Fitting a minibinder to a four-helix bundle

A glutamine on the target lay in the middle of this site, its backbone hydrogen-bonded to the binder's second helix. The target was a four-helix bundle protein from Acidobacteriota, possibly just one domain of it, and the binder had 91 residues. Every structure and outcome here is a computer prediction, with nothing measured in the lab.

Target sequence: MKQGMTKLEIRESKSVEASPLRGPRVKGFTDLQVWRLARELRKLSYCLMCGFPSEERYVLSSQLRRAAISITANIAEGFGRYSYQENIQFCRQARGSAFEVRDHLTTALDASYITPEMYEKADALTQRVVQTLNGYIRSTKTLQAERKQASP

Starting binder: SEEDLTFPEEIAARIRRLAESGDPKLMKKFLRPLNIIFGGNVSFLAQYGFTPEQIELLREAMRAVAESDPDDDGDPAVLERFAKLRAAMRQ

That glutamine was Gln33. Around it, the target offered a polar patch at Asp31 and Arg36, a largely nonpolar surface including Phe79, Tyr136 and Leu143, and an edge formed by Tyr84 and Arg147. A script chose the mutations, all in the binder, and each variant was built on and compared with the best design so far, called the template.

1. E10D, L26R and Y48F together strengthened the predicted interaction. In the binder's first helix, Asp10 kept the glutamate's salt bridge to target Arg147 and added a hydrogen bond to Tyr84, so the shorter acid may have fitted that edge better. Binder Arg14 also bonded to Tyr84, while losing its salt bridge to target Glu146. The new Arg26 only grazed target Ala150, and position 48 made no lasting contact. All three mutations entered the template.

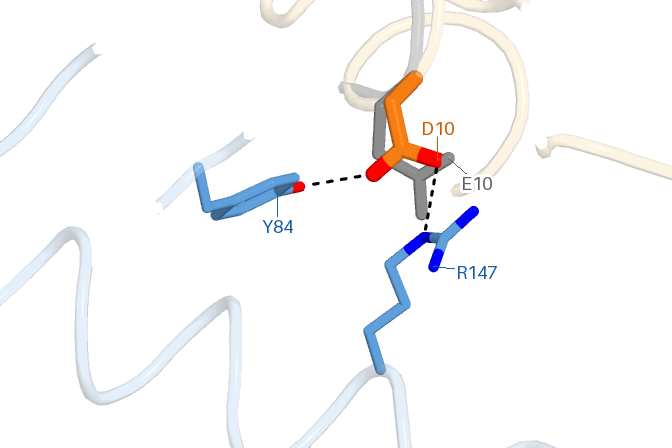
E10D beside target Tyr84 and Arg147, with the old side chain gray, the new one orange and target residues blue. These views use one predicted model apiece and draw its polar contacts as dashes; the text counts only contacts that most of the models share.

2. E3M with N41R gave a much worse predicted binder, which the model could not place with confidence. Binder Glu3 had only brushed target Arg147, but the loop residue Asn41 had rested against target Asp31 and Arg36, hydrogen-bonding to the latter. A long, positive side chain may have been crowded there or repelled by Arg36.

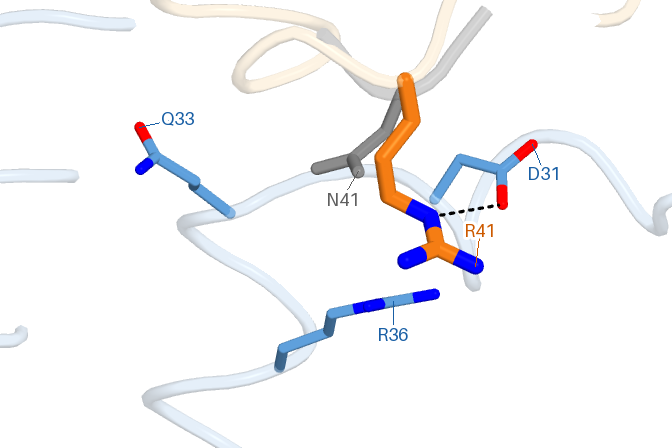
N41R with target Asp31, Gln33 and Arg36.

3. With I36Q, I37Q and N41D in place, the binder was expected to bind far worse, and no reliable pose emerged. Both isoleucines in its second helix had leaned on target Ser139, and Ile37 had also packed against Tyr136 and bonded backbone to backbone with Gln33. Polar glutamines probably suited this snug surface poorly, although the new charge beside target Asp31 could also have hurt.

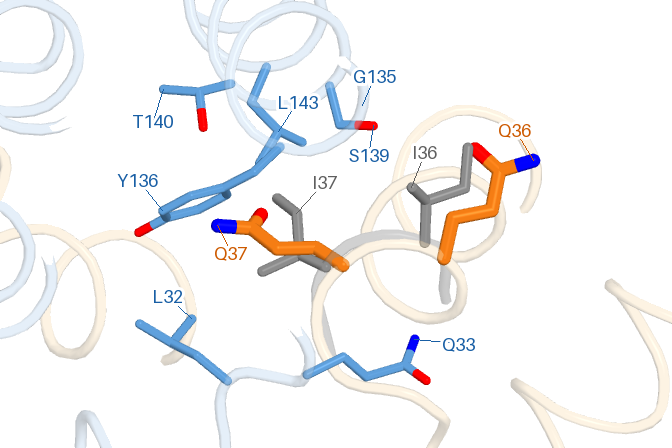
I36Q and I37Q laid onto the template's pose, near target Gln33, Tyr136 and Ser139.

4. L5F, R14G and S43V pushed predicted binding downward. Glycine erased binder Arg14's contacts with target Tyr84, Leu143 and Arg147. Val43, at the start of the third helix, kept the backbone bond to target Asp31 but had no hydroxyl for the serine's second bond, and binder Asn41 lost its bond to Arg36. Light contacts from Phe5 and extra packing on target Leu143 apparently did not compensate.

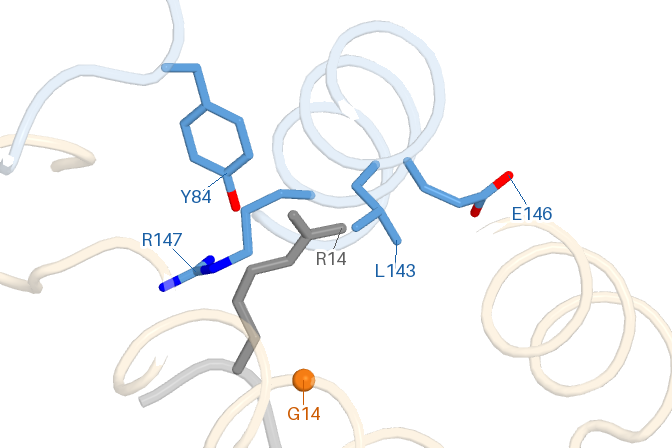
R14G with target Tyr84, Leu143, Glu146 and Arg147.

5. For E3Q and E67A, computed binding was higher. Binder residue 3 traded a faint contact with target Arg147 for an equally faint one with Tyr82, and residue 67, in the fourth helix, stayed off the interface. Both mutations removed a negative charge, but the contacts did not explain the gain. The pair was carried forward.

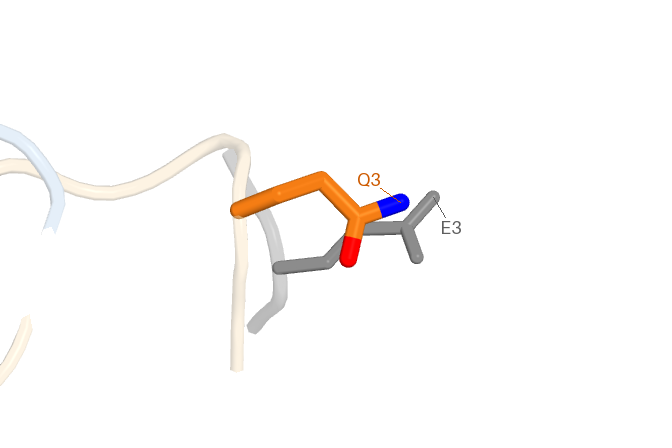
E3Q, with no target residue near enough to draw.

6. Against the template, F30W, I36L and I37E lost heavily on predicted binding, leaving the binder's position uncertain. Its Phe30 had covered target Leu143, Ile36 had met Gly135 and Ser139, and Ile37 had lain against Tyr136. Burying a glutamate where Ile37 had been would be costly, making it a likely culprit, though the bulkier tryptophan and differently branched leucine may have contributed.

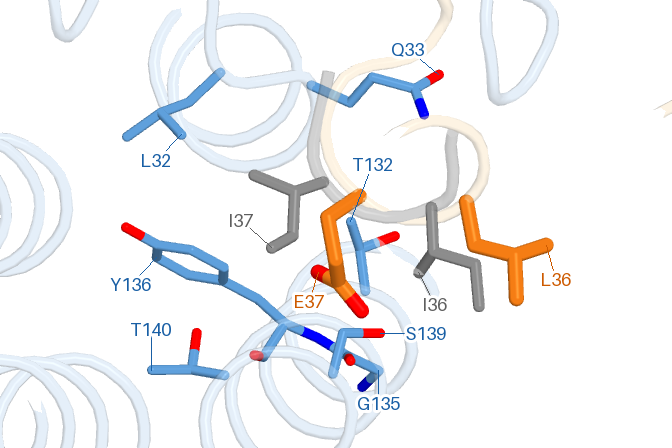
I37E and I36L superimposed on the template's pose, near target Gln33, Gly135, Tyr136 and Ser139.

7. S1D, F7I and I36A greatly weakened the modelled interaction, and no trustworthy complex formed. Binder Ser1 had made no regular contact, whereas Phe7 had nestled among target Phe79, Tyr84, Tyr136 and Thr140, its backbone bonded to that of Arg81. Isoleucine probably could not fill this aromatic pocket as a flat ring did, and Ala36 offered less surface to target Gly135 and Ser139.

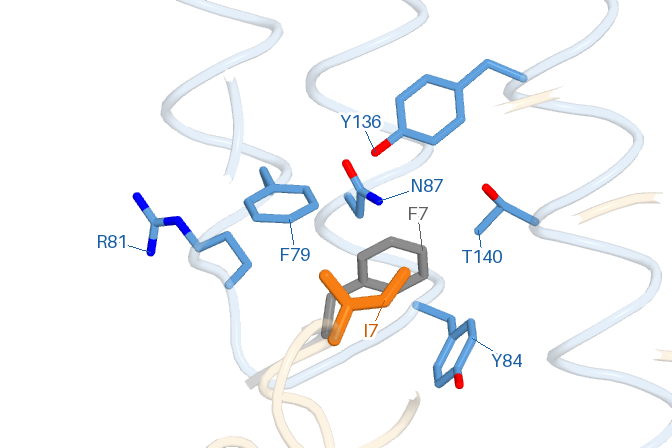
F7I placed on the template's pose, among target Phe79, Tyr84, Tyr136 and Thr140.

8. G39L plus S43Y made a far poorer binder in the prediction, with no dependable docking. The binder's Gly39 had sat in a loop just touching target Gln33, and Ser43 had held Asp31 through both backbone and side chain. Two large residues may simply not have fitted, and leucine could also have strained a turn that suited glycine.

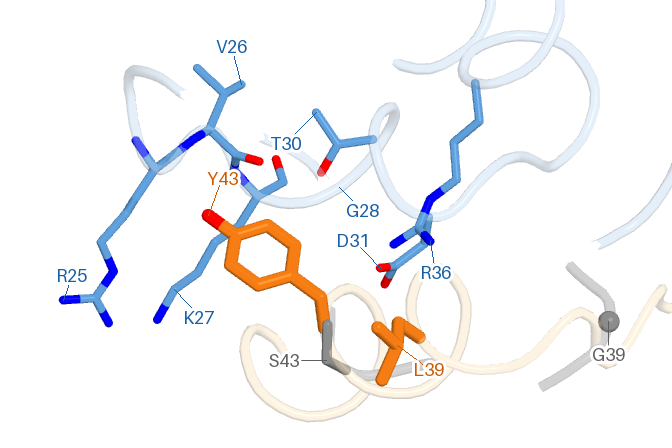
S43Y and G39L laid onto the template's pose, near target Lys27, Gly28, Asp31 and Arg36.

9. Carrying E2P, P33Q, I36A and Q47D, the binder was predicted to bind much worse and had no convincing placement. All four positions had touched the target: Glu2 at Arg147, Pro33 at Ser139 and Leu143, Ile36 at Gly135 and Ser139, and Gln47 at Lys27. An aspartate might have complemented that lysine, but any benefit was plausibly swamped by disturbing the second helix's compact nonpolar face.

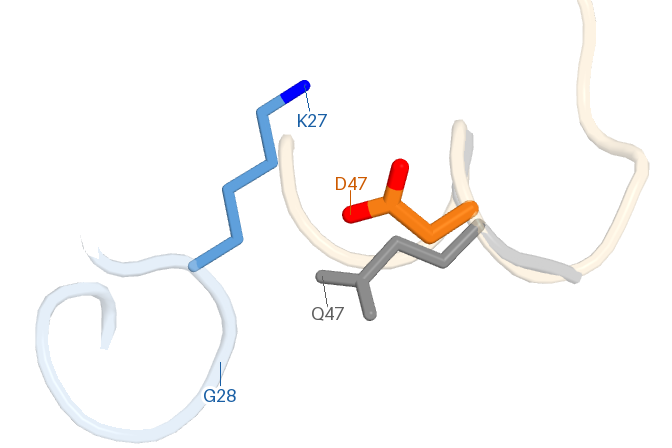
Q47D superimposed on the template's pose, beside target Lys27 and Gly28.

10. S1T and L34D sent predicted binding sharply down, and the model found no firm pose. The first was a mild change at a binder terminus with no lasting target contact. Binder Leu34 had only skimmed target Leu143, so direct contacts explained little. The leucine may have supported the binder's own core, where a charged aspartate would be disruptive.

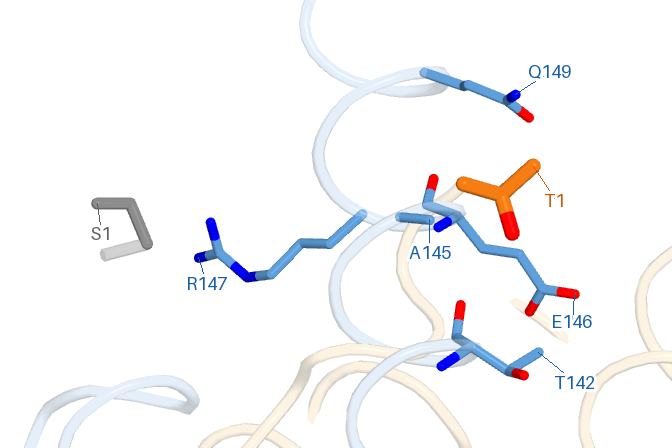
S1T placed on the template's pose, near target Thr142, Glu146 and Arg147.

11. For D4E, R14Y and F30P, expected binding was lower. Binder Glu4 packed more fully on target Tyr82, and Tyr14 lay against Glu146, Arg147 and Ala150 without the arginine's hydrogen bonds. Pro30 hardly reached target Leu143, which the phenylalanine had covered, and may have distorted its helix. Binder Ile36 also lost its backbone bond to target Gln33, while binder Arg17 came close to the like-charged Arg147.

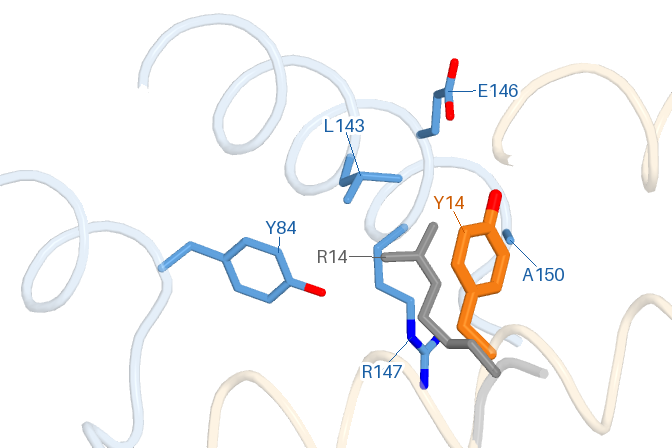
R14Y with target Tyr84, Leu143, Glu146, Arg147 and Ala150.

12. D4E, R14L and L34K fell far behind the template in predicted binding, with no credible pose. Leucine could not reproduce binder Arg14's polar contacts with target Tyr84 and Leu143. However, earlier variants had stayed docked with Glu4 or without Arg14. That cast suspicion on Lys34, another charge at a normally nonpolar position.

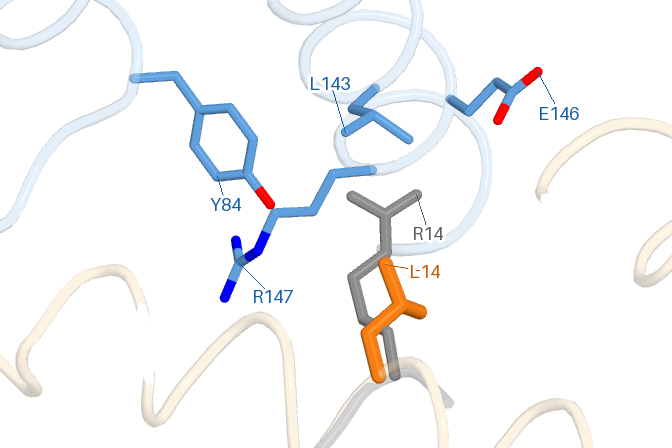
R14L laid onto the template's pose, near target Tyr84, Leu143 and Arg147.

13. Q3E, D4N, P76E and R81E weakened the predicted interaction. Binder residue 3 lost its slight touch on target Tyr82, while Asn4 kept one. Positions 76 and 81, in the binder's last helix, made no persistent target contact. Yet binder Asn35 and Ile36 lost their backbone bonds to target Gln33, and Ser43 lost its side-chain bond to Asp31. The added negative charge may have acted indirectly, but the cause was unclear.

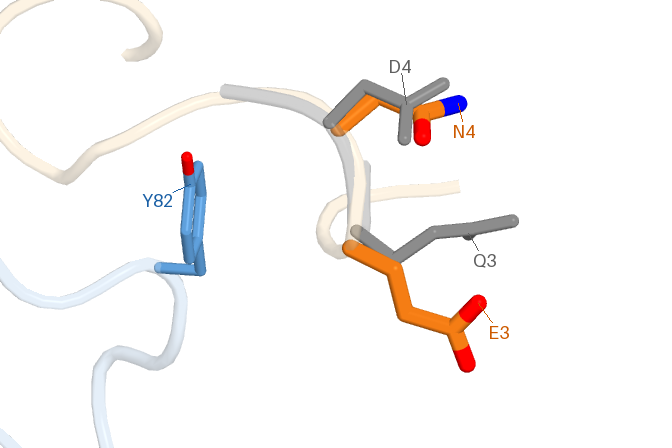
Q3E and D4N near target Tyr82.

14. D10A with F38L produced a much weaker predicted binder that could not be positioned reliably. Alanine removed the acid that had linked the binder to target Tyr84 and Arg147. At the end of the second helix, leucine replaced a ring that had spanned target Asp31, Leu32 and Phe79. Either loss could have mattered, and together they probably loosened two separate anchors.

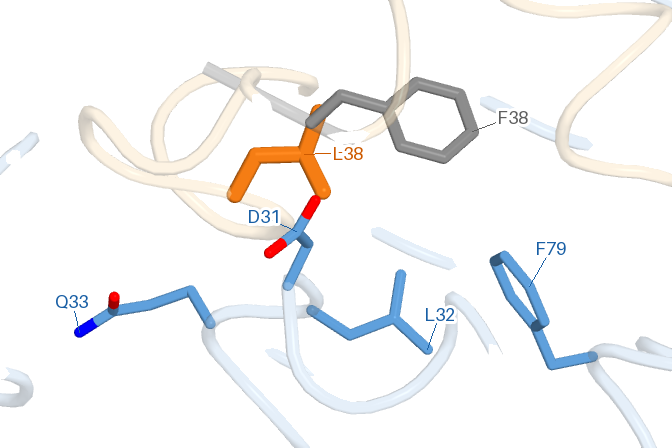
F38L with target Asp31, Leu32, Gln33 and Phe79.

15. With Q3V, R26M, P33K and I36L, the binder was expected to fare far worse, and its docking was unresolved. Its Gln3 and Arg26 had been marginal contacts, so the other two mutations seemed likelier causes. Lysine put a long, charged chain where proline had fitted against target Ser139 and Leu143, and leucine changed the shape presented to Gly135.

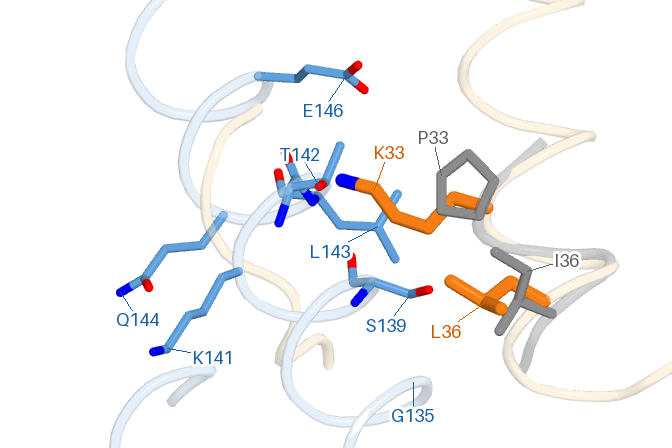
I36L and P33K superimposed on the template's pose, near target Gly135, Ser139, Thr142 and Leu143.

16. D10E, I11L and N41D drove computed binding steeply downward, although the complex kept a pose. Binder Glu10 retained the salt bridge to target Arg147 but lost the hydrogen bond to Tyr84, and Leu11 made the same light contacts as isoleucine. Asp41 gained a salt bridge to target Arg36 while sitting close to the negative Asp31. That repulsion may have outweighed the new attraction.

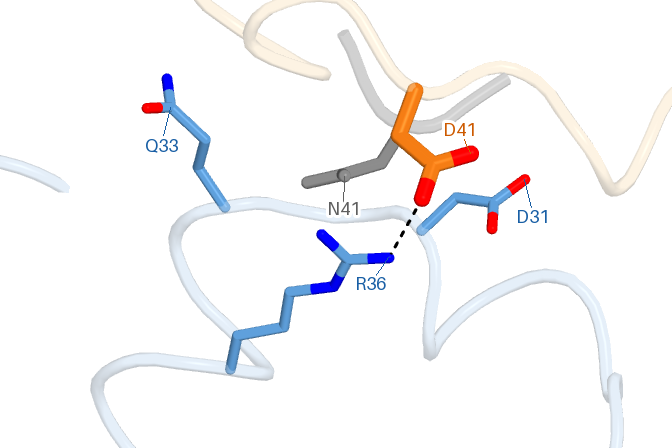
N41D with target Asp31, Gln33 and Arg36.

17. For D4I, D10F and N41Y, predicted binding was lower. Binder Ile4 still just brushed target Tyr82, and Tyr41 packed on Asp31 and Arg36 as asparagine had. Phe10 leaned on target Arg147 but gave up the salt bridge and all contact with Tyr84, from which binder Phe7 and Arg14 also disengaged. New bonds to target Arg147 and Pro152 seemingly could not offset those losses.

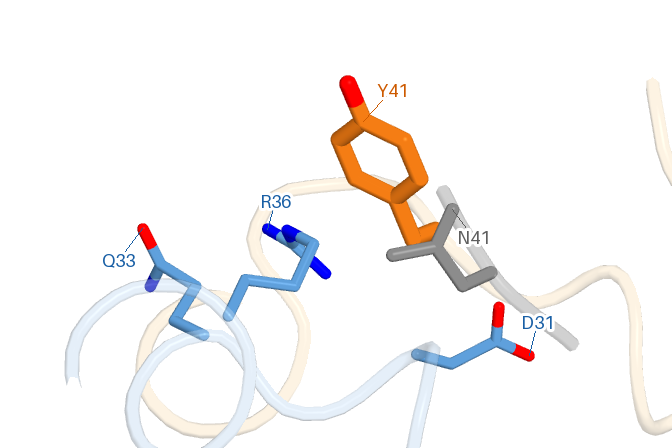
N41Y with target Asp31, Gln33 and Arg36.

18. Compared with the template, D4N, F30Y, V42L and D69S came out ahead on predicted binding. Binder Tyr30 kept its ring on target Leu143 and also reached Glu146, while Ile11 and Ile37 now packed on Leu143 too. Asn4 and Leu42 remained light contacts, and Ser69 made none. Fuller coverage of Leu143 may explain the gain, which came despite binder Arg14 losing two hydrogen bonds and Ile36 leaving target Gly135. All four mutations were kept.

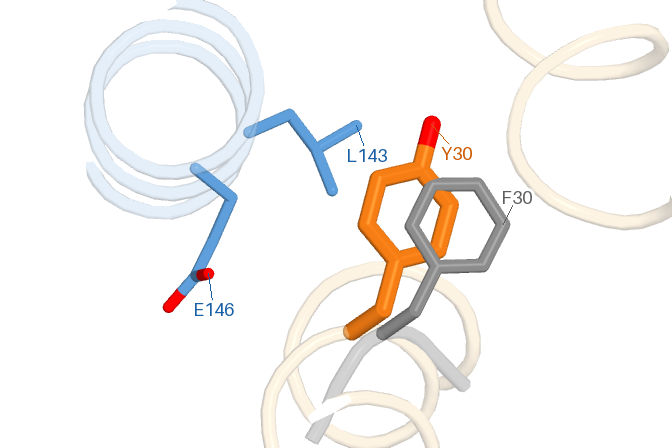
F30Y with target Leu143 and Glu146.

That variant was the best overall, with a confidently modelled interface and far better predicted binding than the start. It carried E3Q, D4N, E10D, L26R, F30Y, V42L, Y48F, E67A and D69S.

Final binder: SEQNLTFPEDIAARIRRLAESGDPKRMKKYLRPLNIIFGGNLSFLAQFGFTPEQIELLREAMRAVAASSPDDDGDPAVLERFAKLRAAMRQ

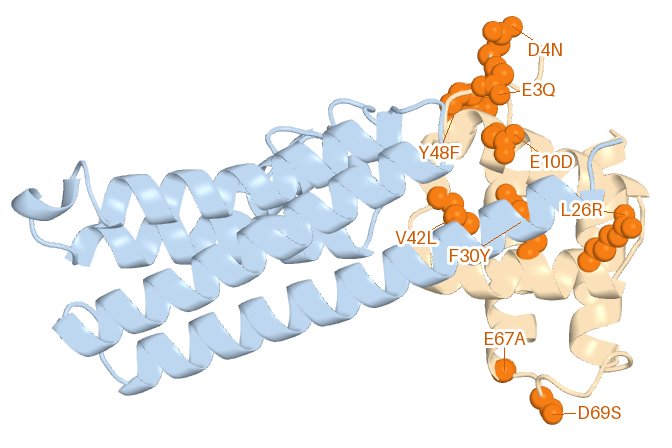
The final complex, with the target pale blue, the binder pale orange and side chains that differ from the start shown as orange spheres.

Because mutations always came in groups, the lessons for single positions remained inferences. The predictions favored a nonpolar center: binder Phe7 in the pocket of target Phe79, Tyr84 and Tyr136, Phe38 against Leu32 and Phe79, and an aromatic ring at binder position 30 over target Leu143. They also favored compact Pro33, Ile36 and Ile37 along the target's Ser139 helix, with the backbone of binder residues 35 to 37 bonded to target Gln33.

At the edges, the predictions favored short polar side chains: binder Asp10 for target Tyr84 and Arg147, neutral Asn41 between Asp31 and Arg36, and Ser43 on Asp31. The changes to avoid, by these models, were a charge at binder position 34, 37 or 41, bulk at 39 and 43, smaller replacements for Phe7 or Phe38, and reshaping Pro33 or Ile36.